# Reading an antibody interface with a phage protein

The antibody Fv studied here covers a mixed surface on its target, a phage protein: a short helix, the loop leading into it, and neighbouring strands. Hydrophobic side chains make up much of this patch, with several acidic residues around them.

Target sequence: MARYRKKPVEIEAVRWTEDEPMCKLVDFANGLVKLDDVDQEFTVYDRLHDTWVKFEYGDWILKGIQGEFYPCRNDVFESTYEAVDA

Starting Fv: VH: QVQLQESGPGLVKPSETLSVTCTVSGGSVSIIGYAWGWIRQPPGKGLEWIGSINYNGSTNYNPSLKSRVTISVDTSKNQFSLKLSSVTAADTAVYYCARLMVDYLDRSGEFIPLGADHWGQGTLVTVSS VL: DIQMTQSPSTLSASVGDSVTITCRASQSISNLLAWYQQKPGKAPKLLIYKASSLVSGVPSRFSGSGSGTEFTLTISSLQPDDFATYYCQQSKSDLWTFGQGTKLEIK

HC and LC mark the binder's heavy and light chains, and residues without either label belong to the target. Numbering is sequential along each chain and follows no antibody scheme. All structures and binding changes are computed, with nothing measured at the bench.

In the starting model, HC I31 and HC Y34 of CDR-H1 rest on the helix, while HC I32 lies against V33, K34, L35 and F42 on the strands. CDR-H3 runs past P21, M22 and C23 and reaches W16, F42 and E56. LC K50 hydrogen-bonds to the backbone of E18. Each mutant is built from and compared with the baseline, the best design so far.

## 1. HC R107→Y

With HC R107→Y, computed binding stays about level. The CDR-H3 arginine forms a salt bridge with E56. Tyrosine instead packs against E56 and hydrogen-bonds to both it and the Y57 backbone, while HC I32 gains contact with V26. These gains may offset the lost charge pair. The baseline keeps arginine.

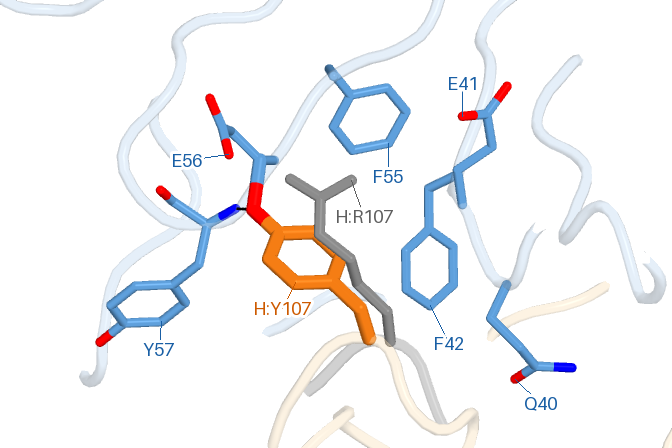
HC R107→Y near target E56 and Y57, with the old side chain gray, the new one orange and target residues blue. Dashes in these pictures mark polar contacts in a single prediction; only those that persist from model to model count as bonds in the text.

## 2. HC D103→Y

HC D103→Y has a negative predicted effect. This CDR-H3 aspartate sits against P21 and hydrogen-bonds to W16 and the M22 backbone. The mutant cannot be placed reliably, so its contacts are unknown, but a bulky ring probably suits this site less well than a short carboxylate. The change is dropped.

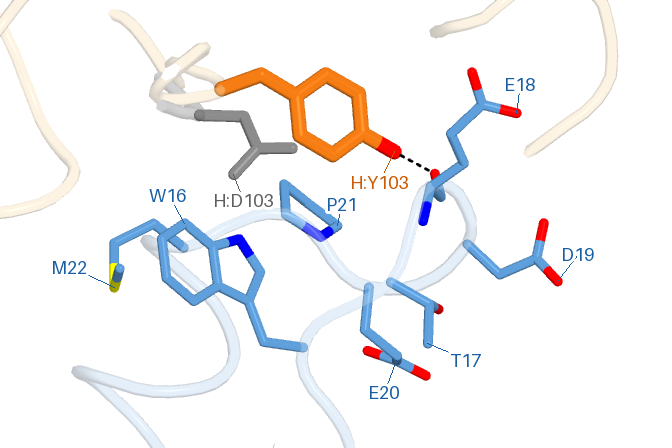
HC D103→Y beside target W16, P21 and M22.

## 3. HC I32→G + HC D103→Y

Combining HC I32→G + HC D103→Y sends computed binding sharply down. Besides giving up the aspartate, this mutant removes the isoleucine side chain covering V33, K34, L35 and F42, and again no dependable pose emerges. The drop is larger than with tyrosine alone, suggesting that hydrophobic packing on the strands matters. Neither change is kept.

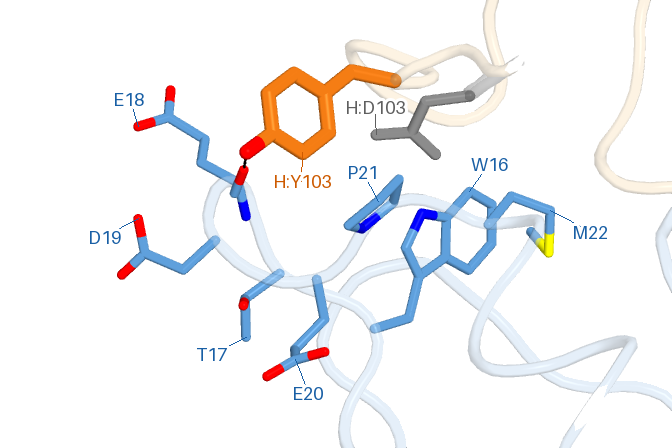
The HC D103→Y change of this pair, with target residues W16 through M22.

## 4. HC G33→A + LC Y49→Q

Under HC G33→A + LC Y49→Q, the modelled interface deteriorates badly. In the baseline, the CDR-H1 glycine only grazes M22, C23 and V26, and the framework tyrosine just reaches K24. The mutant's placement is too uncertain to interpret, and neither change can be singled out from this result. The baseline stands.

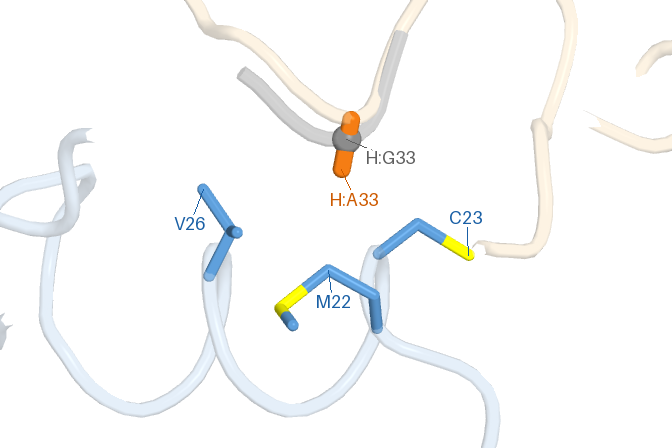
HC G33→A facing target M22, C23 and V26.

## 5. HC Y104→I

The predicted effect of HC Y104→I is neutral. The CDR-H3 tyrosine lies against W16, M22 and F42, and isoleucine retains the last two. HC I32 trades L35 for V26, and the hydrogen bonds from HC V102 to C23 and HC D103 to W16 disappear. An aliphatic side chain seems adequate against M22 and F42, but tyrosine stays.

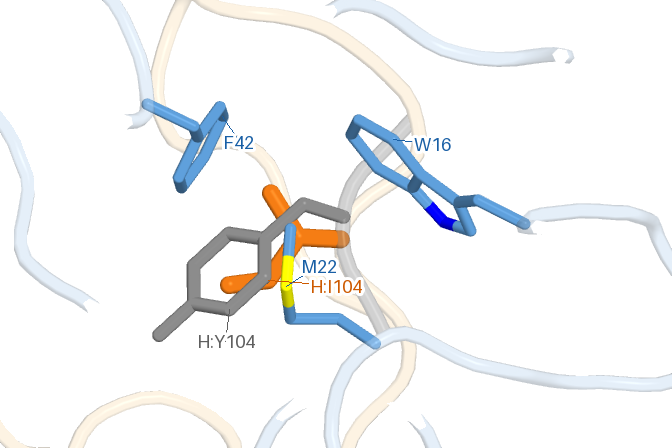
HC Y104→I among target W16, M22 and F42.

## 6. HC L114→V + LC N31→Q

HC L114→V + LC N31→Q leaves computed binding essentially unchanged. In CDR-H3, valine meets P21 as leucine does. In CDR-L1, asparagine brushes E18, whereas glutamine finds no lasting partner.

Elsewhere, HC V102 gains a backbone hydrogen bond with M22 and LC Y49 bonds to E20, while HC D103 loses its bond to W16 and HC I32 again trades L35 for V26. Gains and losses may cancel, and the pair is not adopted.

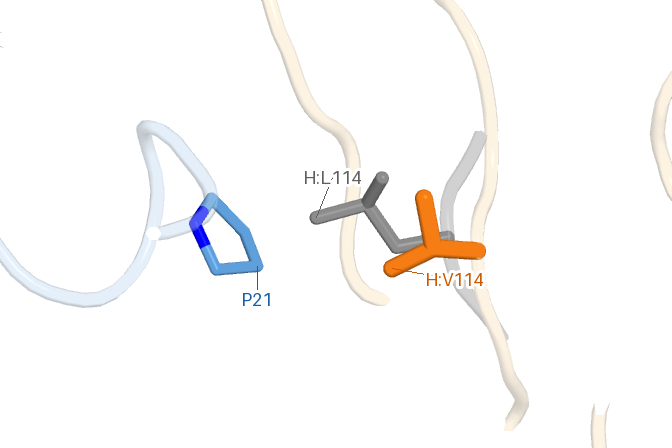
HC L114→V next to target P21.

## 7. HC D106→G + HC G109→L

With HC D106→G + HC G109→L, the modelled interface improves. Both CDR-H3 positions start with little involvement: the aspartate skims F42 and the glycine has no consistent contact. The new leucine settles against L35, Q40 and F42, while the new glycine makes no stable contact. Added hydrophobic burial on the strands is a likely explanation, although removing the aspartate could also help the loop. Both changes enter the baseline.

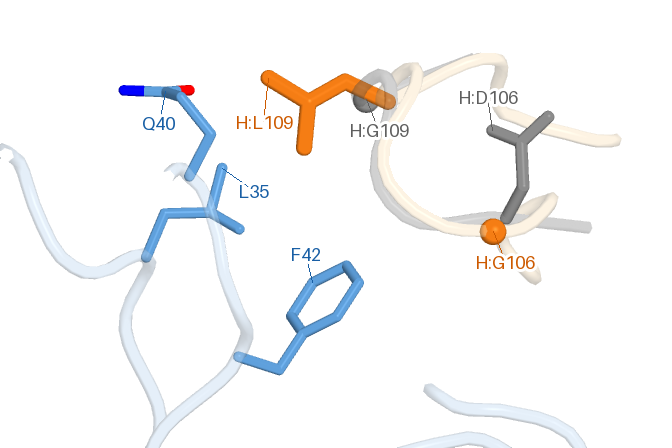
HC D106→G + HC G109→L with target L35, Q40 and F42.

## 8. HC L114→F

HC L114→F brings computed binding down. Phenylalanine still touches P21, but the backbone hydrogen bond between HC V102 and C23 is lost. Mutant 5 loses that bond without penalty, so it is unlikely to be the whole explanation. Since valine is tolerated in mutant 6, the ring may simply be too bulky here. Leucine remains.

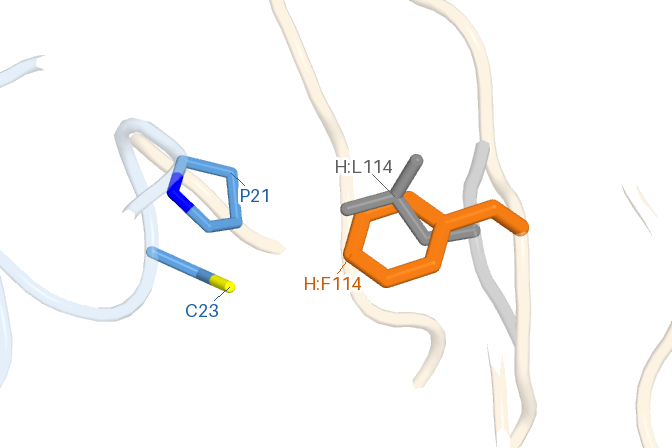
HC L114→F near target P21 and C23.

## 9. LC N31→Y

For LC N31→Y, the predicted effect is negative. Asparagine makes only glancing contact with E18, and tyrosine forms no persistent contact with the target. The contacts do not explain the decline, and the change is discarded.

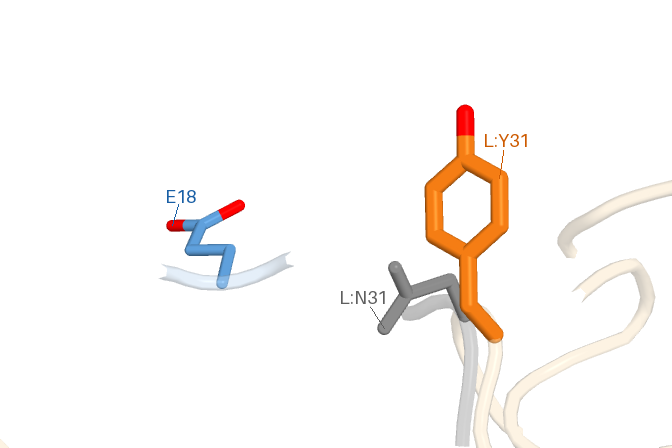
LC N31→Y and target E18.

## 10. HC Y104→F + HC G115→A

HC Y104→F + HC G115→A makes the modelled interface deteriorate. Phenylalanine covers M22 and F42, just as tyrosine does in the current baseline, and HC position 115 has no regular target contact as either glycine or alanine. The backbone bond from HC V102 to C23 disappears, perhaps reflecting a shift in CDR-H3. Either the missing hydroxyl or the added methyl could be responsible, and both changes are set aside.

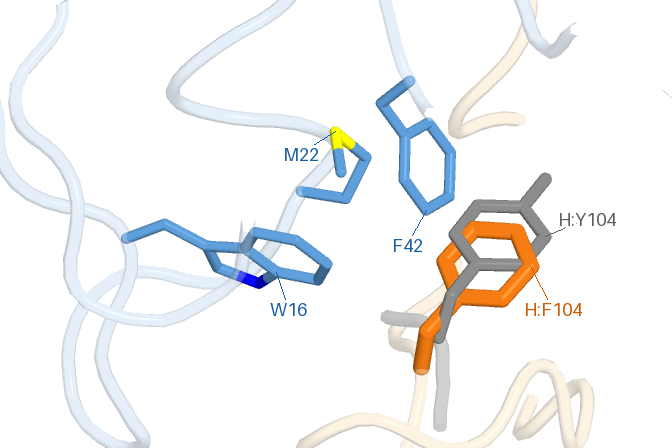
HC Y104→F alongside target W16, M22 and F42.

## 11. HC V102→G

With HC V102→G, computed binding goes up substantially. Valine and glycine make the same backbone hydrogen bond with C23, so the contacts alone do not account for the gain. Glycine has no side chain to accommodate and allows backbone angles that β-branched valine disfavors, which may let CDR-H3 meet the helix with less strain. This change joins those of mutant 7 in the baseline.

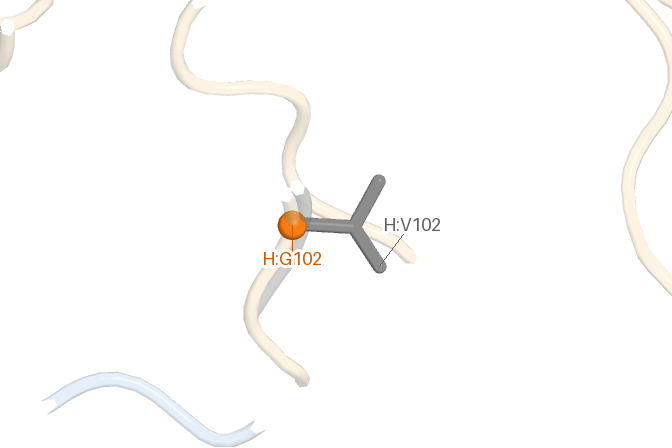
HC V102→G, with no target residue near enough to be drawn.

## 12. HC D103→Q

HC D103→Q has a strongly negative predicted effect. Glutamine stays against P21 but loses the hydrogen bonds to W16 and the M22 backbone. A salt bridge between LC K50 and E18, present in the current baseline, also goes. Being polar is apparently insufficient here: the site seems to favor aspartate's short reach, its charge, or both. Aspartate is retained.

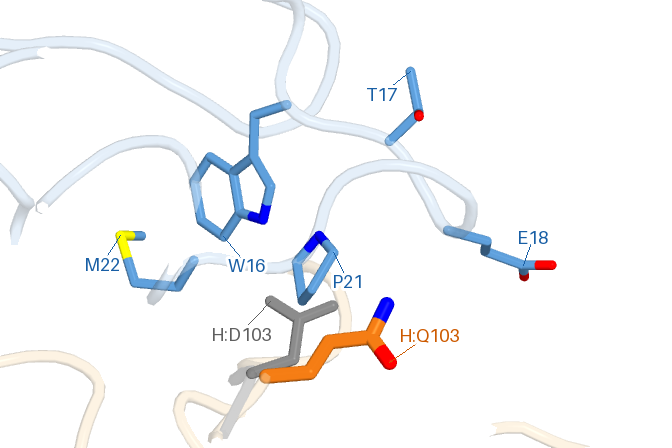
HC D103→Q with target W16, E18, P21 and M22.

## 13. HC L109→Y

After HC L109→Y, the modelled interface is about as good as before. Tyrosine preserves leucine's packing against L35, Q40 and F42 and also reaches W16. There seems to be room for a larger side chain, but the extra contact brings no clear benefit. The baseline keeps leucine.

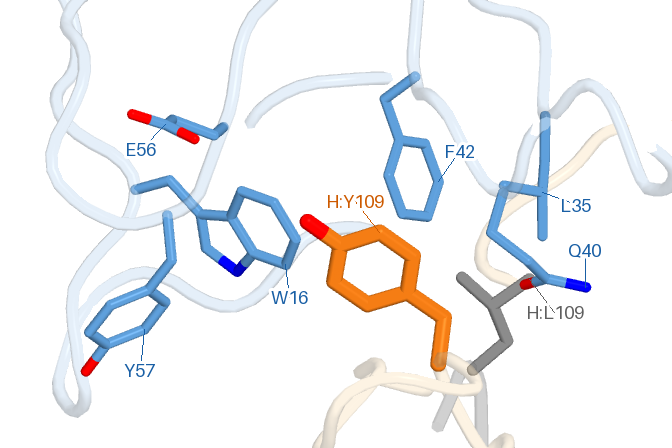
HC L109→Y among target W16, L35, Q40 and F42.

## 14. HC Y34→V + HC D103→V

With HC Y34→V + HC D103→V, computed binding falls steeply. HC V34 still touches C23 but lacks tyrosine's packing and hydrogen bond with D27. HC V103 lies against E18 in place of W16, P21 and M22.

The effects spread: HC G102 loses its bond to C23, HC L114 leaves P21, and LC K50 loses its salt bridge. New contacts, from HC Y55 to L35, HC M101 to P21 and a salt bridge from HC R99 to D27, do not compensate. Losing polar anchors probably shifts the interface, though each change's share is unknown. Neither is carried forward.

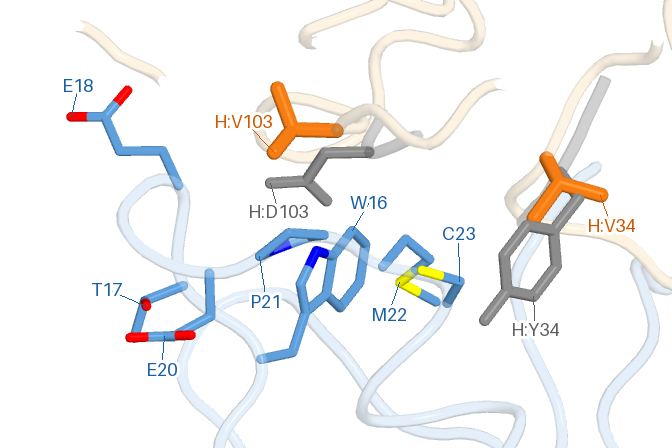
HC Y34→V + HC D103→V near target W16, E18, P21, M22 and C23.

## 15. HC G33→A + LC K50→R

HC G33→A + LC K50→R has little predicted effect. Alanine packs against M22 and C23, which glycine only grazes. In CDR-L2, arginine keeps the hydrogen bond to the E18 backbone but replaces the salt bridge with packing, and LC Y49 gains contact with P21.

Alanine's tolerance here casts suspicion on LC Y49→Q in mutant 4, although both the baseline and the partner change differ. The baseline stays as it is.

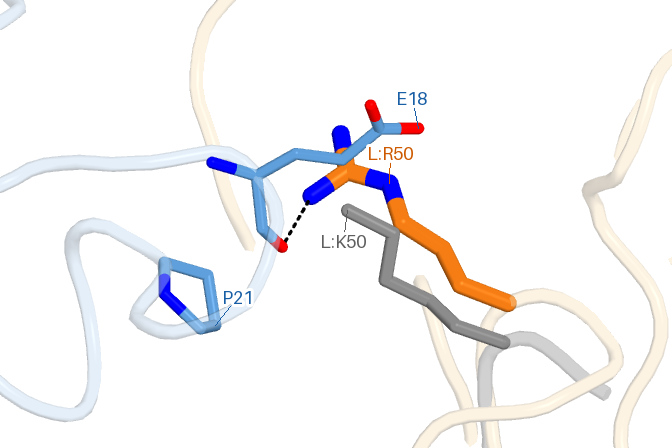
LC K50→R beside target E18 and P21.

## What this target wants from a binder

The best design is mutant 11, carrying HC V102→G + HC D106→G + HC G109→L. Its computed binding is far above that of the starting Fv, and its interface is predicted with confidence.

Final Fv: VH: QVQLQESGPGLVKPSETLSVTCTVSGGSVSIIGYAWGWIRQPPGKGLEWIGSINYNGSTNYNPSLKSRVTISVDTSKNQFSLKLSSVTAADTAVYYCARLMGDYLGRSLEFIPLGADHWGQGTLVTVSS VL: DIQMTQSPSTLSASVGDSVTITCRASQSISNLLAWYQQKPGKAPKLLIYKASSLVSGVPSRFSGSGSGTEFTLTISSLQPDDFATYYCQQSKSDLWTFGQGTKLEIK

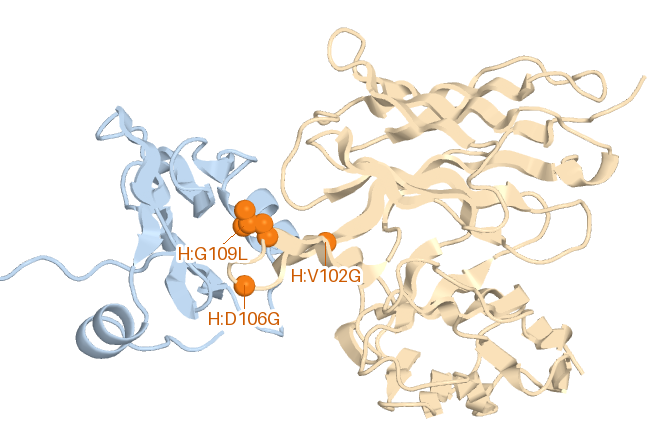
The final complex, with the target pale blue, the binder pale orange and side chains that differ from the start as orange spheres.

Near the start of the helix, the predictions favor small residues: aspartate at HC 103, hydrogen-bonded to W16 and the M22 backbone, and glycine at HC 102, bonded to the C23 backbone. On the strands and adjoining helix they favor hydrophobic cover, with isoleucine at HC 32, tyrosine or isoleucine at HC 104, and leucine or tyrosine at HC 109, tested only alongside glycine at HC 106. A modest aliphatic residue at HC 114 suits P21.

The final model also pairs HC Y34 with D27, HC R107 with E56 and LC K50 with E18, although the two salt bridges appear replaceable by other contacts. The predictions argue against replacing HC D103, stripping the side chain from HC I32, or placing aromatic rings at HC 114 or LC 31. Paired changes also suggest caution at HC Y34, HC G115 and LC Y49, none of which is tested alone.